The starting design was a 64-residue minibinder with two helices joined by a serine-rich loop, modelled against a DUF2505 family protein from an unclassified Schaalia. All structures and binding effects described here were computed, and none was measured.

Target sequence: MDFSFTVTYPASACALVAAVLDPSFQIARLSGLSTGEPHVNVTGNRIDVTGYFAEDAFPDKVRGYLSFPLKFSYCEELENGTSNEANPHSTQCPDRIHSVLTVDAAHLRVDLTSTLSEAPSTPLPGETTPASVTRTGHGTLSVSIPFFGSTIEQKLLEHVQELVAAEEHVTTQWLTSTHSTDHHALDD

Starting binder sequence: QLSLEDLLKMFKYILAFAFRIMLGFRFASSSSSSSSSLFKEYERIYEKIFRRFDEDFEEFEKKQ

This is the structural model for those sequences.
Amino acid sequence: MDFSFTVTYPASACALVAAVLDPSFQIARLSGLSTGEPHVNVTGNRIDVTGYFAEDAFPDKVRGYLSFPLKFSYCEELENGTSNEANPHSTQCPDRIHSVLTVDAAHLRVDLTSTLSEAPSTPLPGETTPASVTRTGHGTLSVSIPFFGSTIEQKLLEHVQELVAAEEHVTTQWLTSTHSTDHHALDD
Amino acid sequence: QLSLEDLLKMFKYILAFAFRIMLGFRFASSSSSSSSSLFKEYERIYEKIFRRFDEDFEEFEKKQ
């Protein structure tokens, strides 16, 4: 079942792309969500991640309905939407993102196709404008369960925009908070 | 055999984790600040969304 989304981050497009392709970032953002270290493979502008959801990430009541180990597979592929290849002196980051996440045991698949765009900044004298990037795209939520799949898809999609807004809010607070400045060893 | 209600309860967590992975650009700090007010705000936001999800499903079942 299809949906659209828009997310704005207080970061540059290049910073997001660099984070997506960084194995250490991918492992770090899965902390507390995955059990053990996820397997990460990067090939050019493609990253593949496989792991298992941590059992303690789910409430006790829900755990009884899930079969652990519960595997997830995630891939992300980045590409230029512009003819950047025709100009070798132009250094532009990829601006198109294709993402797929699957949980085979749950018969769940989420596909995202999105584009990154930055607004031009016009700084006032003596002031710098913070970086801002908008990720706009379309997704498909698929639940391949006989008789129930479309009903589950419909019910989940009623909350998709809230989930997107929550990740935008939480990411924005993370990137702008003192929490992101506490890891001073990574800033060096 | 799982009921539709049980499946919806399972799927809300899996979907929330999917969007965290696909759209989230954040991670737990290596410092103890991960137990700070920011971490509690994350939990409160998701608990509110999940409570609304459960309420909508209960209303749907009553109309069946």

The binder's first helix lay along a largely hydrophobic stretch of the target, between its strands and helices. Binder Phe25 and Arg26 followed in the loop, the latter forming a salt bridge with target Glu167, and the second helix ran beside target residues 151 to 174. Each mutant was made from, and compared with, the best design so far, called the reference.

## Mutant 1

Carrying tyrosine in place of Leu4, arginine in place of Met22 and alanine in place of Leu23, the binder was predicted to bind far worse. No reliable pose emerged. Met22 had nestled among target Tyr74, Leu101, Val110 and Leu112, and Leu23 against Leu112 and Val164. A charge in that greasy site, beside a shortened neighbor, may have cost more than the change at position 4.

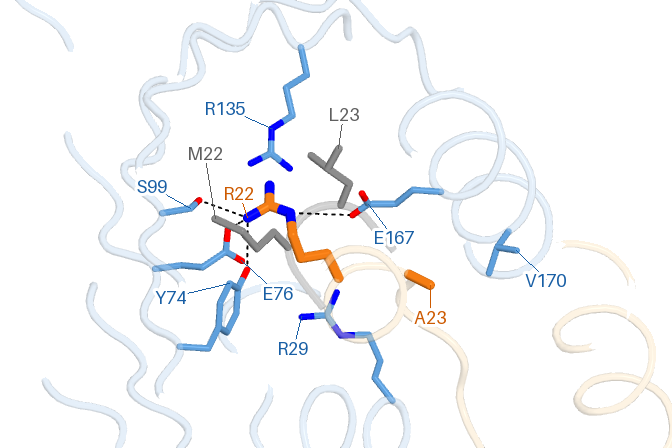
Arginine in place of Met22 and alanine in place of Leu23 near target Tyr74, Ser99 and Arg135, with old side chains gray, new ones orange and target residues blue. The close-ups each come from a single predicted structure, whose polar contacts are dashed; the discussion ignores those that don't recur across predictions.

## Mutant 2

The mutant with leucine in place of Phe11, arginine in place of Ser31 and leucine in place of Glu41 was predicted to bind about as well as the reference. Leu11 kept target Ala106, Ile152 and Leu156 but lost Leu108, Val143 and Ile145. Leu41 touched target Gln173 without the former hydrogen bonds, and position 31 stayed free. A smaller hydrophobe seemed tolerable at position 11.

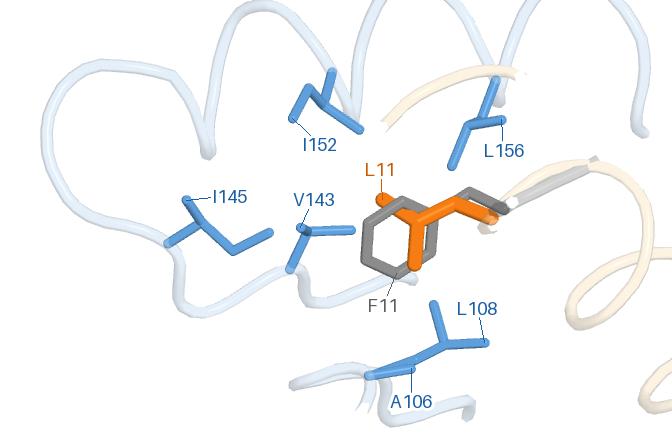
Leucine in place of Phe11, with target Ala106, Leu108, Ile152 and Leu156.

## Mutant 3

Against the reference, serine in place of Arg20 likely tied on predicted binding. Arginine had hydrogen-bonded to the backbone of target Ser31 and leaned on Leu33, whereas serine only grazed the surface. That hydrogen bond appeared dispensable.

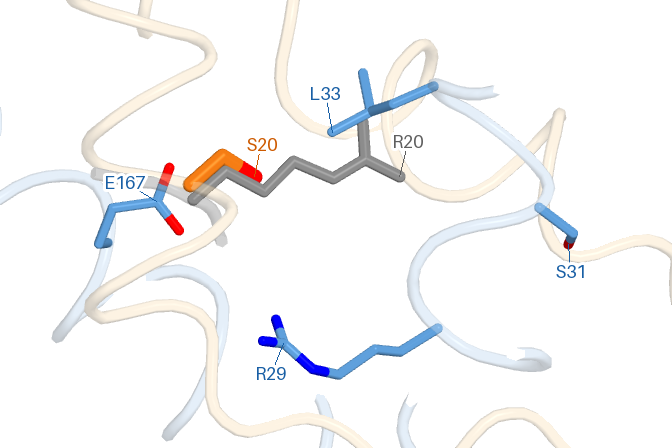
Serine in place of Arg20, with target Arg29, Ser31, Leu33 and Glu167.

## Mutant 4

Predicted affinity with phenylalanine in place of Leu4 stayed about the same. The ring kept target Phe148 and Ile152 and reached Thr151, but extra bulk near the helix's start brought no evident benefit.

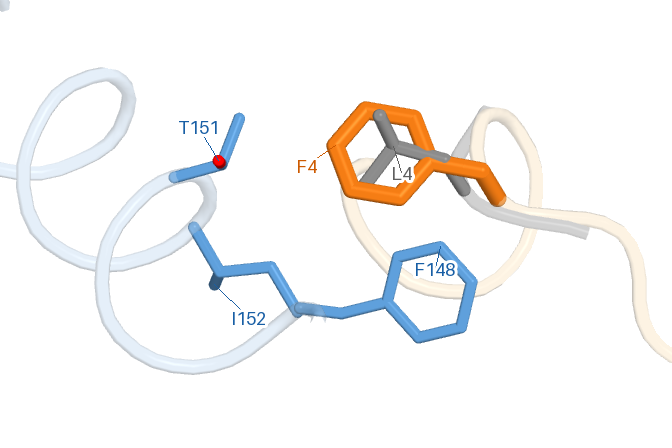
Phenylalanine in place of Leu4, with target Phe148, Thr151 and Ile152.

## Mutant 5

With isoleucine in place of Tyr13, tyrosine in place of Ala18 and alanine in place of Glu41, computed affinity was greatly reduced. The binder found no dependable placement. Tyr13 had covered target Phe58, Pro59 and Val62, and little Ala18 had faced Leu101. Crowding at position 18 was a plausible cause, though it was not isolated.

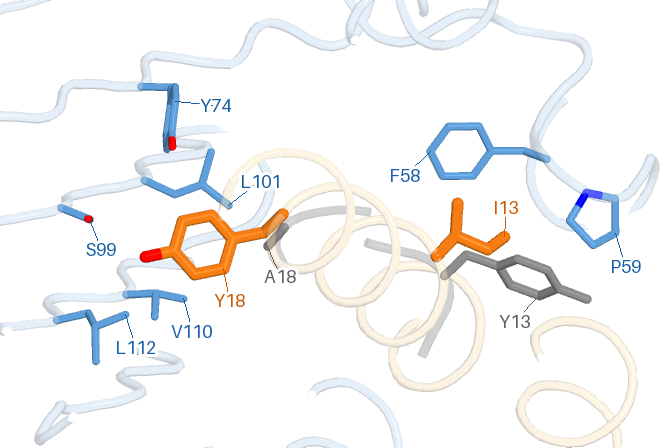
Isoleucine in place of Tyr13 and tyrosine in place of Ala18, with target Phe58, Pro59 and Leu101.

## Mutant 6

Serine in place of Ile14, asparagine in place of Leu15 and lysine in place of Glu41 gave far poorer predicted binding. The pose was uncertain. Ile14 had met target Phe58, Val103 and Leu108, and Leu15 had met Leu141, Leu156 and Leu163. Polar groups probably gained too little on these oily surfaces to pay for shedding water.

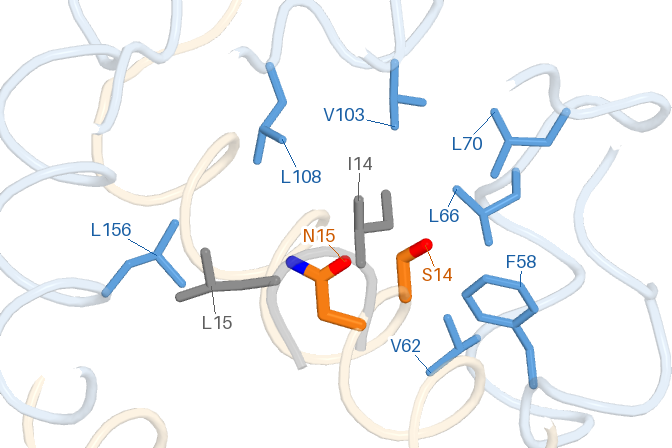
Serine in place of Ile14 and asparagine in place of Leu15, laid onto the earlier design's pose, with target Phe58, Val103, Leu108 and Leu156.

## Mutant 7

Carrying isoleucine in place of Met10, the binder improved in predicted binding. Isoleucine retained target Tyr65 and Leu66 and added Val62, although binder Asp6 and Glu41 lost hydrogen bonds to target Tyr65 and His169, respectively. The branched, less flexible side chain may have fitted this patch more snugly. This mutant became the reference.

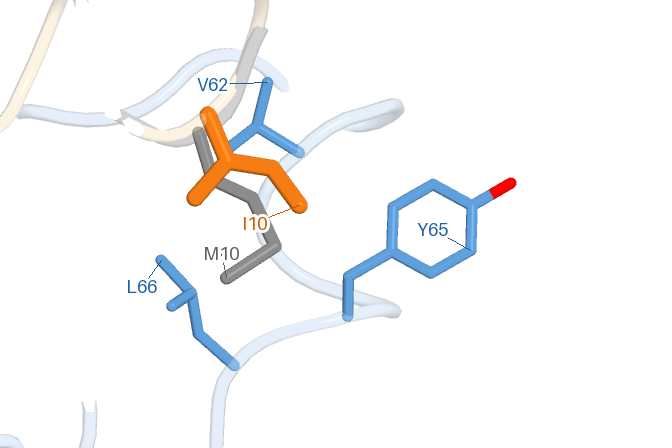
Isoleucine in place of Met10, with target Val62, Tyr65 and Leu66.

## Mutant 8

The mutant with threonine in place of Leu7, tyrosine in place of Phe25 and threonine in place of Ser37 bound about as well in the model. Thr7 kept target Ile152 but lost Phe148. Tyr25 stayed against target Tyr9, Leu16 and Phe25 and hydrogen-bonded to Arg135, while the backbone bond to Thr171 disappeared. Position 37 made no lasting contact. Gains and losses may have balanced.

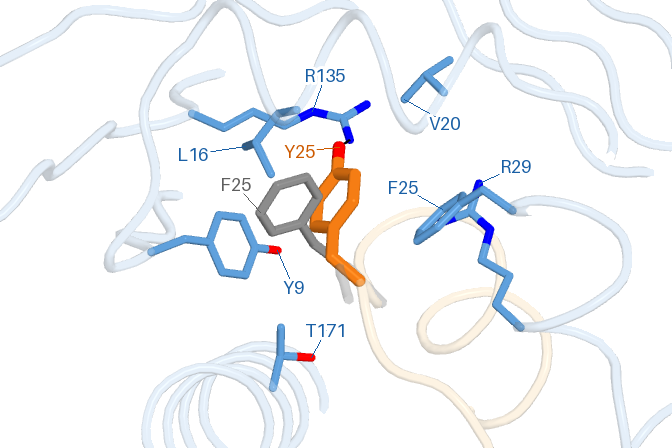
Tyrosine in place of binder Phe25, with target Tyr9, Leu16, Arg135 and Thr171.

## Mutant 9

Glutamine in place of Leu7 likely tied with the reference in predicted binding. Like threonine, it kept target Ile152 and gave up Phe148, suggesting that this position did not need to be hydrophobic.

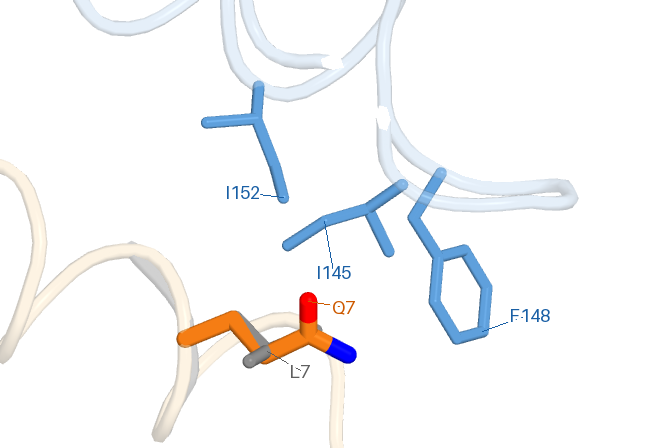
Glutamine in place of Leu7, with target Ile145, Phe148 and Ile152.

## Mutant 10

Predicted affinity with leucine in place of Met22, proline in place of Leu23 and arginine in place of Tyr42 fell sharply. No trustworthy pose remained. The backbones of Met22 and Leu23 had hydrogen-bonded to target Arg135 and Tyr9, and Tyr42 had rested on Val170. Proline could have distorted the helix end, and leucine may have fitted less well than flexible methionine, but the effects were not separated.

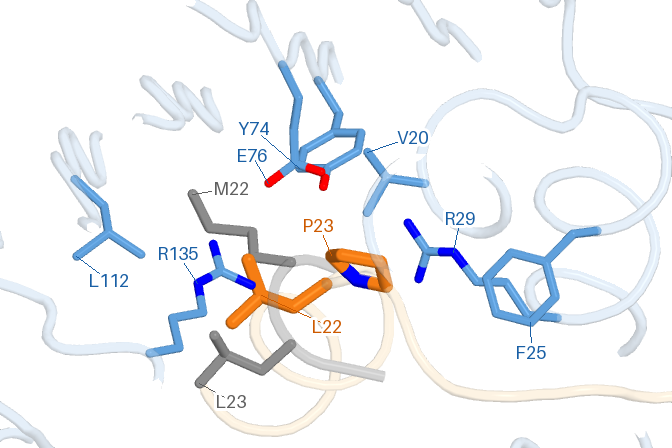
Leucine in place of Met22 and proline in place of Leu23, with target Tyr74, Leu112 and Arg135.

## Mutant 11

After asparagine in place of Tyr13, glutamate in place of Ser37 and alanine in place of Phe39, modelled affinity was reduced. Asn13 merely brushed target Phe58 and Pro59 and no longer reached Val62. Positions 37 and 39 had no stable target contact before or after, making the lost ring the likeliest cause, though Phe39 might have supported the binder's fold.

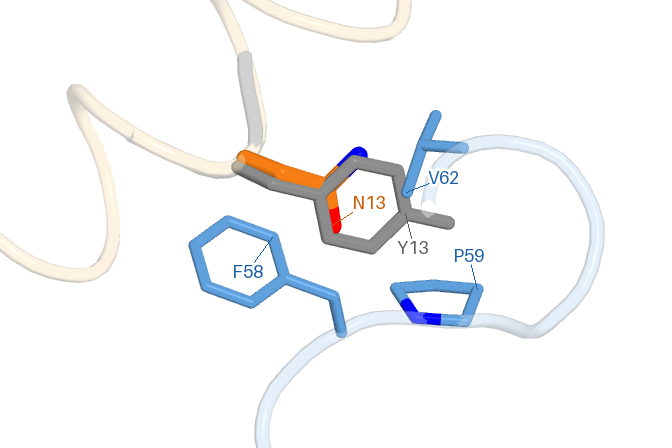
Asparagine in place of Tyr13, with target Phe58, Pro59 and Val62.

## Mutant 12

Isoleucine in place of Leu4 left predicted binding essentially unaffected. It held target Phe148 and Thr151 and lost Ile152. As with phenylalanine, the exact shape of this hydrophobe seemed unimportant.

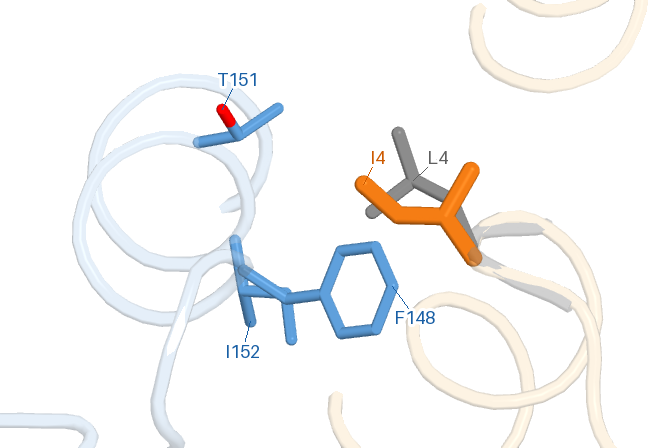
Isoleucine in place of Leu4, with target Phe148, Thr151 and Ile152.

## Mutant 13

Carrying proline in place of Ala18, methionine in place of Leu38 and alanine in place of Lys40, the binder was impaired in predicted binding. Pro18 added target Val110 to Leu101, Met38 added Ser177 to Trp174, and position 40 stayed free. However, binder Ile10, Ile14 and Met22 lost target Val62, Val103 and Tyr74, respectively. A mid-helix proline may have bent the helix and loosened its fit.

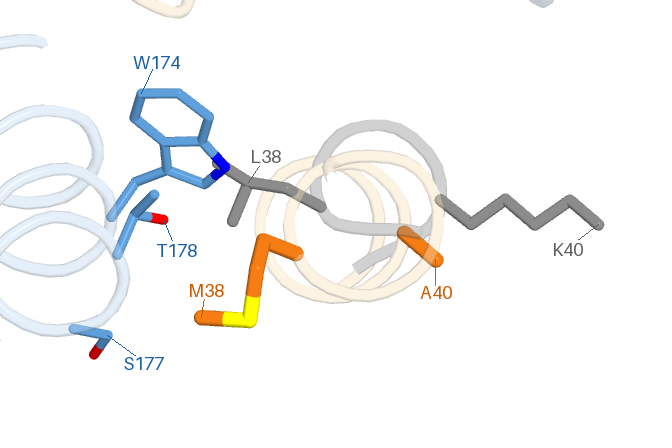
Methionine in place of Leu38 and alanine in place of Lys40, with the old binder laid onto the new pose, near target Trp174, Ser177 and Thr178.

## Mutant 14

The mutant with isoleucine in place of Phe19, proline in place of Phe27 and methionine in place of Phe53 was predicted to bind far better. Ile19 kept target Leu163 and traded Phe3 and Val160 for Val164. Pro27 sat against target Trp174, which the old ring had only skimmed, while Met53 retained just His159. Binder Phe17 shifted from target Ala57 and Phe58 toward Leu30, Phe72 and Leu101.

The contacts did not explain so large a gain, although relief of crowding or a stiffer loop could have contributed. All three mutations passed into the new reference.

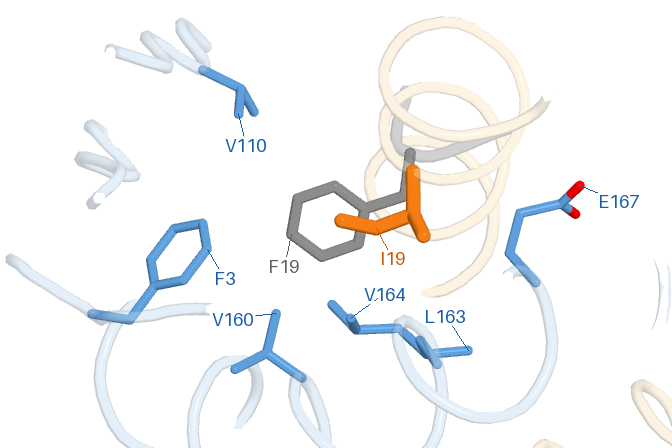
Isoleucine in place of Phe19, with target Phe3, Val160, Leu163 and Val164.

## Mutant 15

Phenylalanine in place of Leu23 likely drew level with the reference on computed binding. The ring kept target Phe5, Leu112, Val164 and the backbone bond to Tyr9, gaining Val7 and Glu167 but losing Arg135. The site evidently had room for it, without a clear reward.

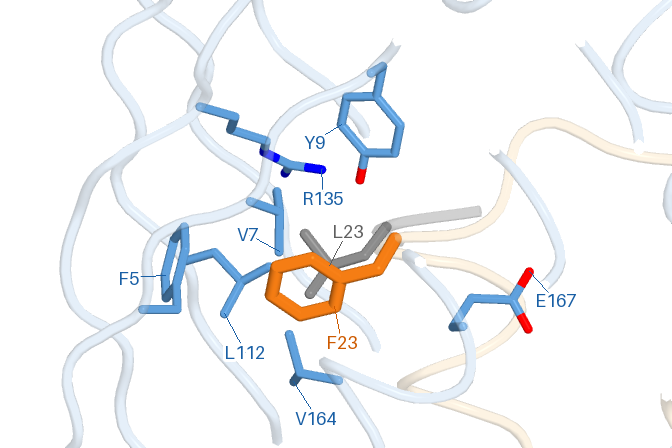
Phenylalanine in place of Leu23, with target Phe5, Val7, Leu112 and Val164.

## Mutant 16

Predicted affinity with aspartate in place of Ile21, isoleucine in place of Tyr42 and tyrosine in place of Asp56 held roughly steady. Asp21 lost target Leu30 but formed a salt bridge with Arg29, which may have made its charge acceptable. Ile42 lost hydrogen bonds to the target backbone at Val170 and Trp174. Tyr56 gave up a salt bridge with target Lys155 but removed a like charge near Glu158.

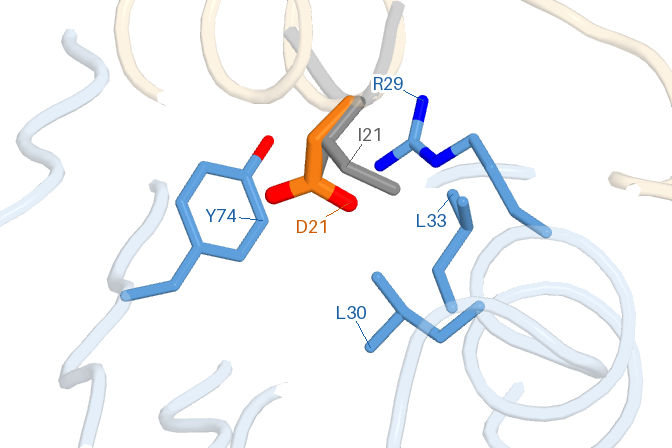
Aspartate in place of Ile21, with target Arg29, Leu30, Leu33 and Tyr74.

## Mutant 17

With phenylalanine in place of Leu15, phenylalanine in place of Leu23 and glycine in place of Ala28, expected affinity improved. Phe15 kept target Leu156 and Leu163 and added Val110, Leu141 and Val160, while Phe23 again reached Val7. Gly28 exchanged contact with target Leu33 for backbone hydrogen bonds to target Ala28 and Ser31. Since Phe23 alone had tied, the gain probably involved fuller packing at position 15, the more pliable loop, or the combination. All three were kept.

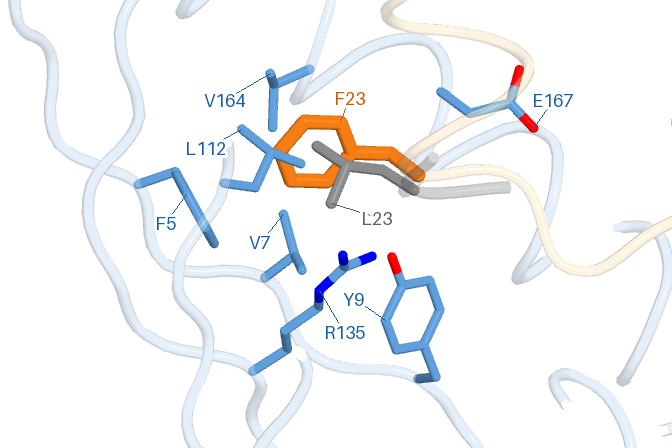
Phenylalanine in place of Leu23, with target Phe5, Val7, Leu112 and Arg135.

## The final design

Mutant 17 was the best overall, with a confidently modelled interface and far better predicted binding than the start. It carried the new residues Ile10, Phe15, Ile19, Phe23, Pro27, Gly28 and Met53.

Final binder sequence: QLSLEDLLKIFKYIFAFAIRIMFGFRPGSSSSSSSSSLFKEYERIYEKIFRRMDEDFEEFEKKQ

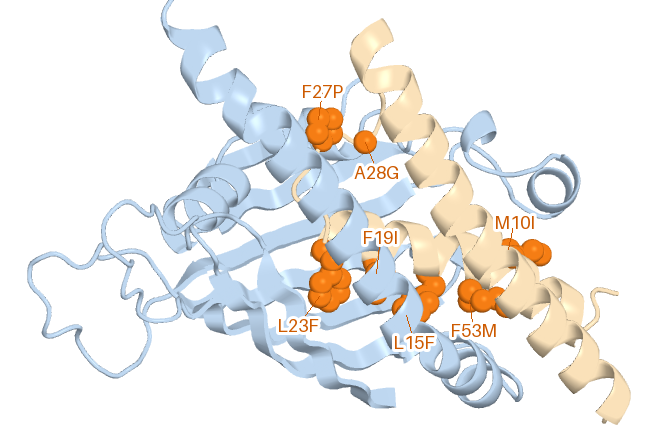
The final complex, with the target pale blue, the binder pale orange and side chains that differ from the start as orange spheres.

## What the target wanted

The predictions favored a continuous hydrophobic face on the binder's first helix. Isoleucine at position 10 was the only gain traced to a single mutation. The best design also had aromatics at 11, 13, 15 and 17, branched aliphatics at 14 and 19, alanine at 18, methionine at 22 and a large hydrophobe at 23.

In the loop, the favored arrangement was an aromatic at 25, Arg26 paired with target Glu167, Pro27 against target Trp174, and Gly28 bonding through its backbone. On the second helix, Tyr46 hydrogen-bonded to target Glu167 and Met53 lay against His159 and Leu163. Binder positions 4, 7 and 20 tolerated the changes tried, and 21 accepted an acid that paired with target Arg29.

The predictions argued against polar or charged side chains at binder positions 14, 15 and 22, losing the ring at 13, bulk at 18, alanine at 23, and proline within the first helix. Each of these warnings was inferred from mutants that carried several mutations together.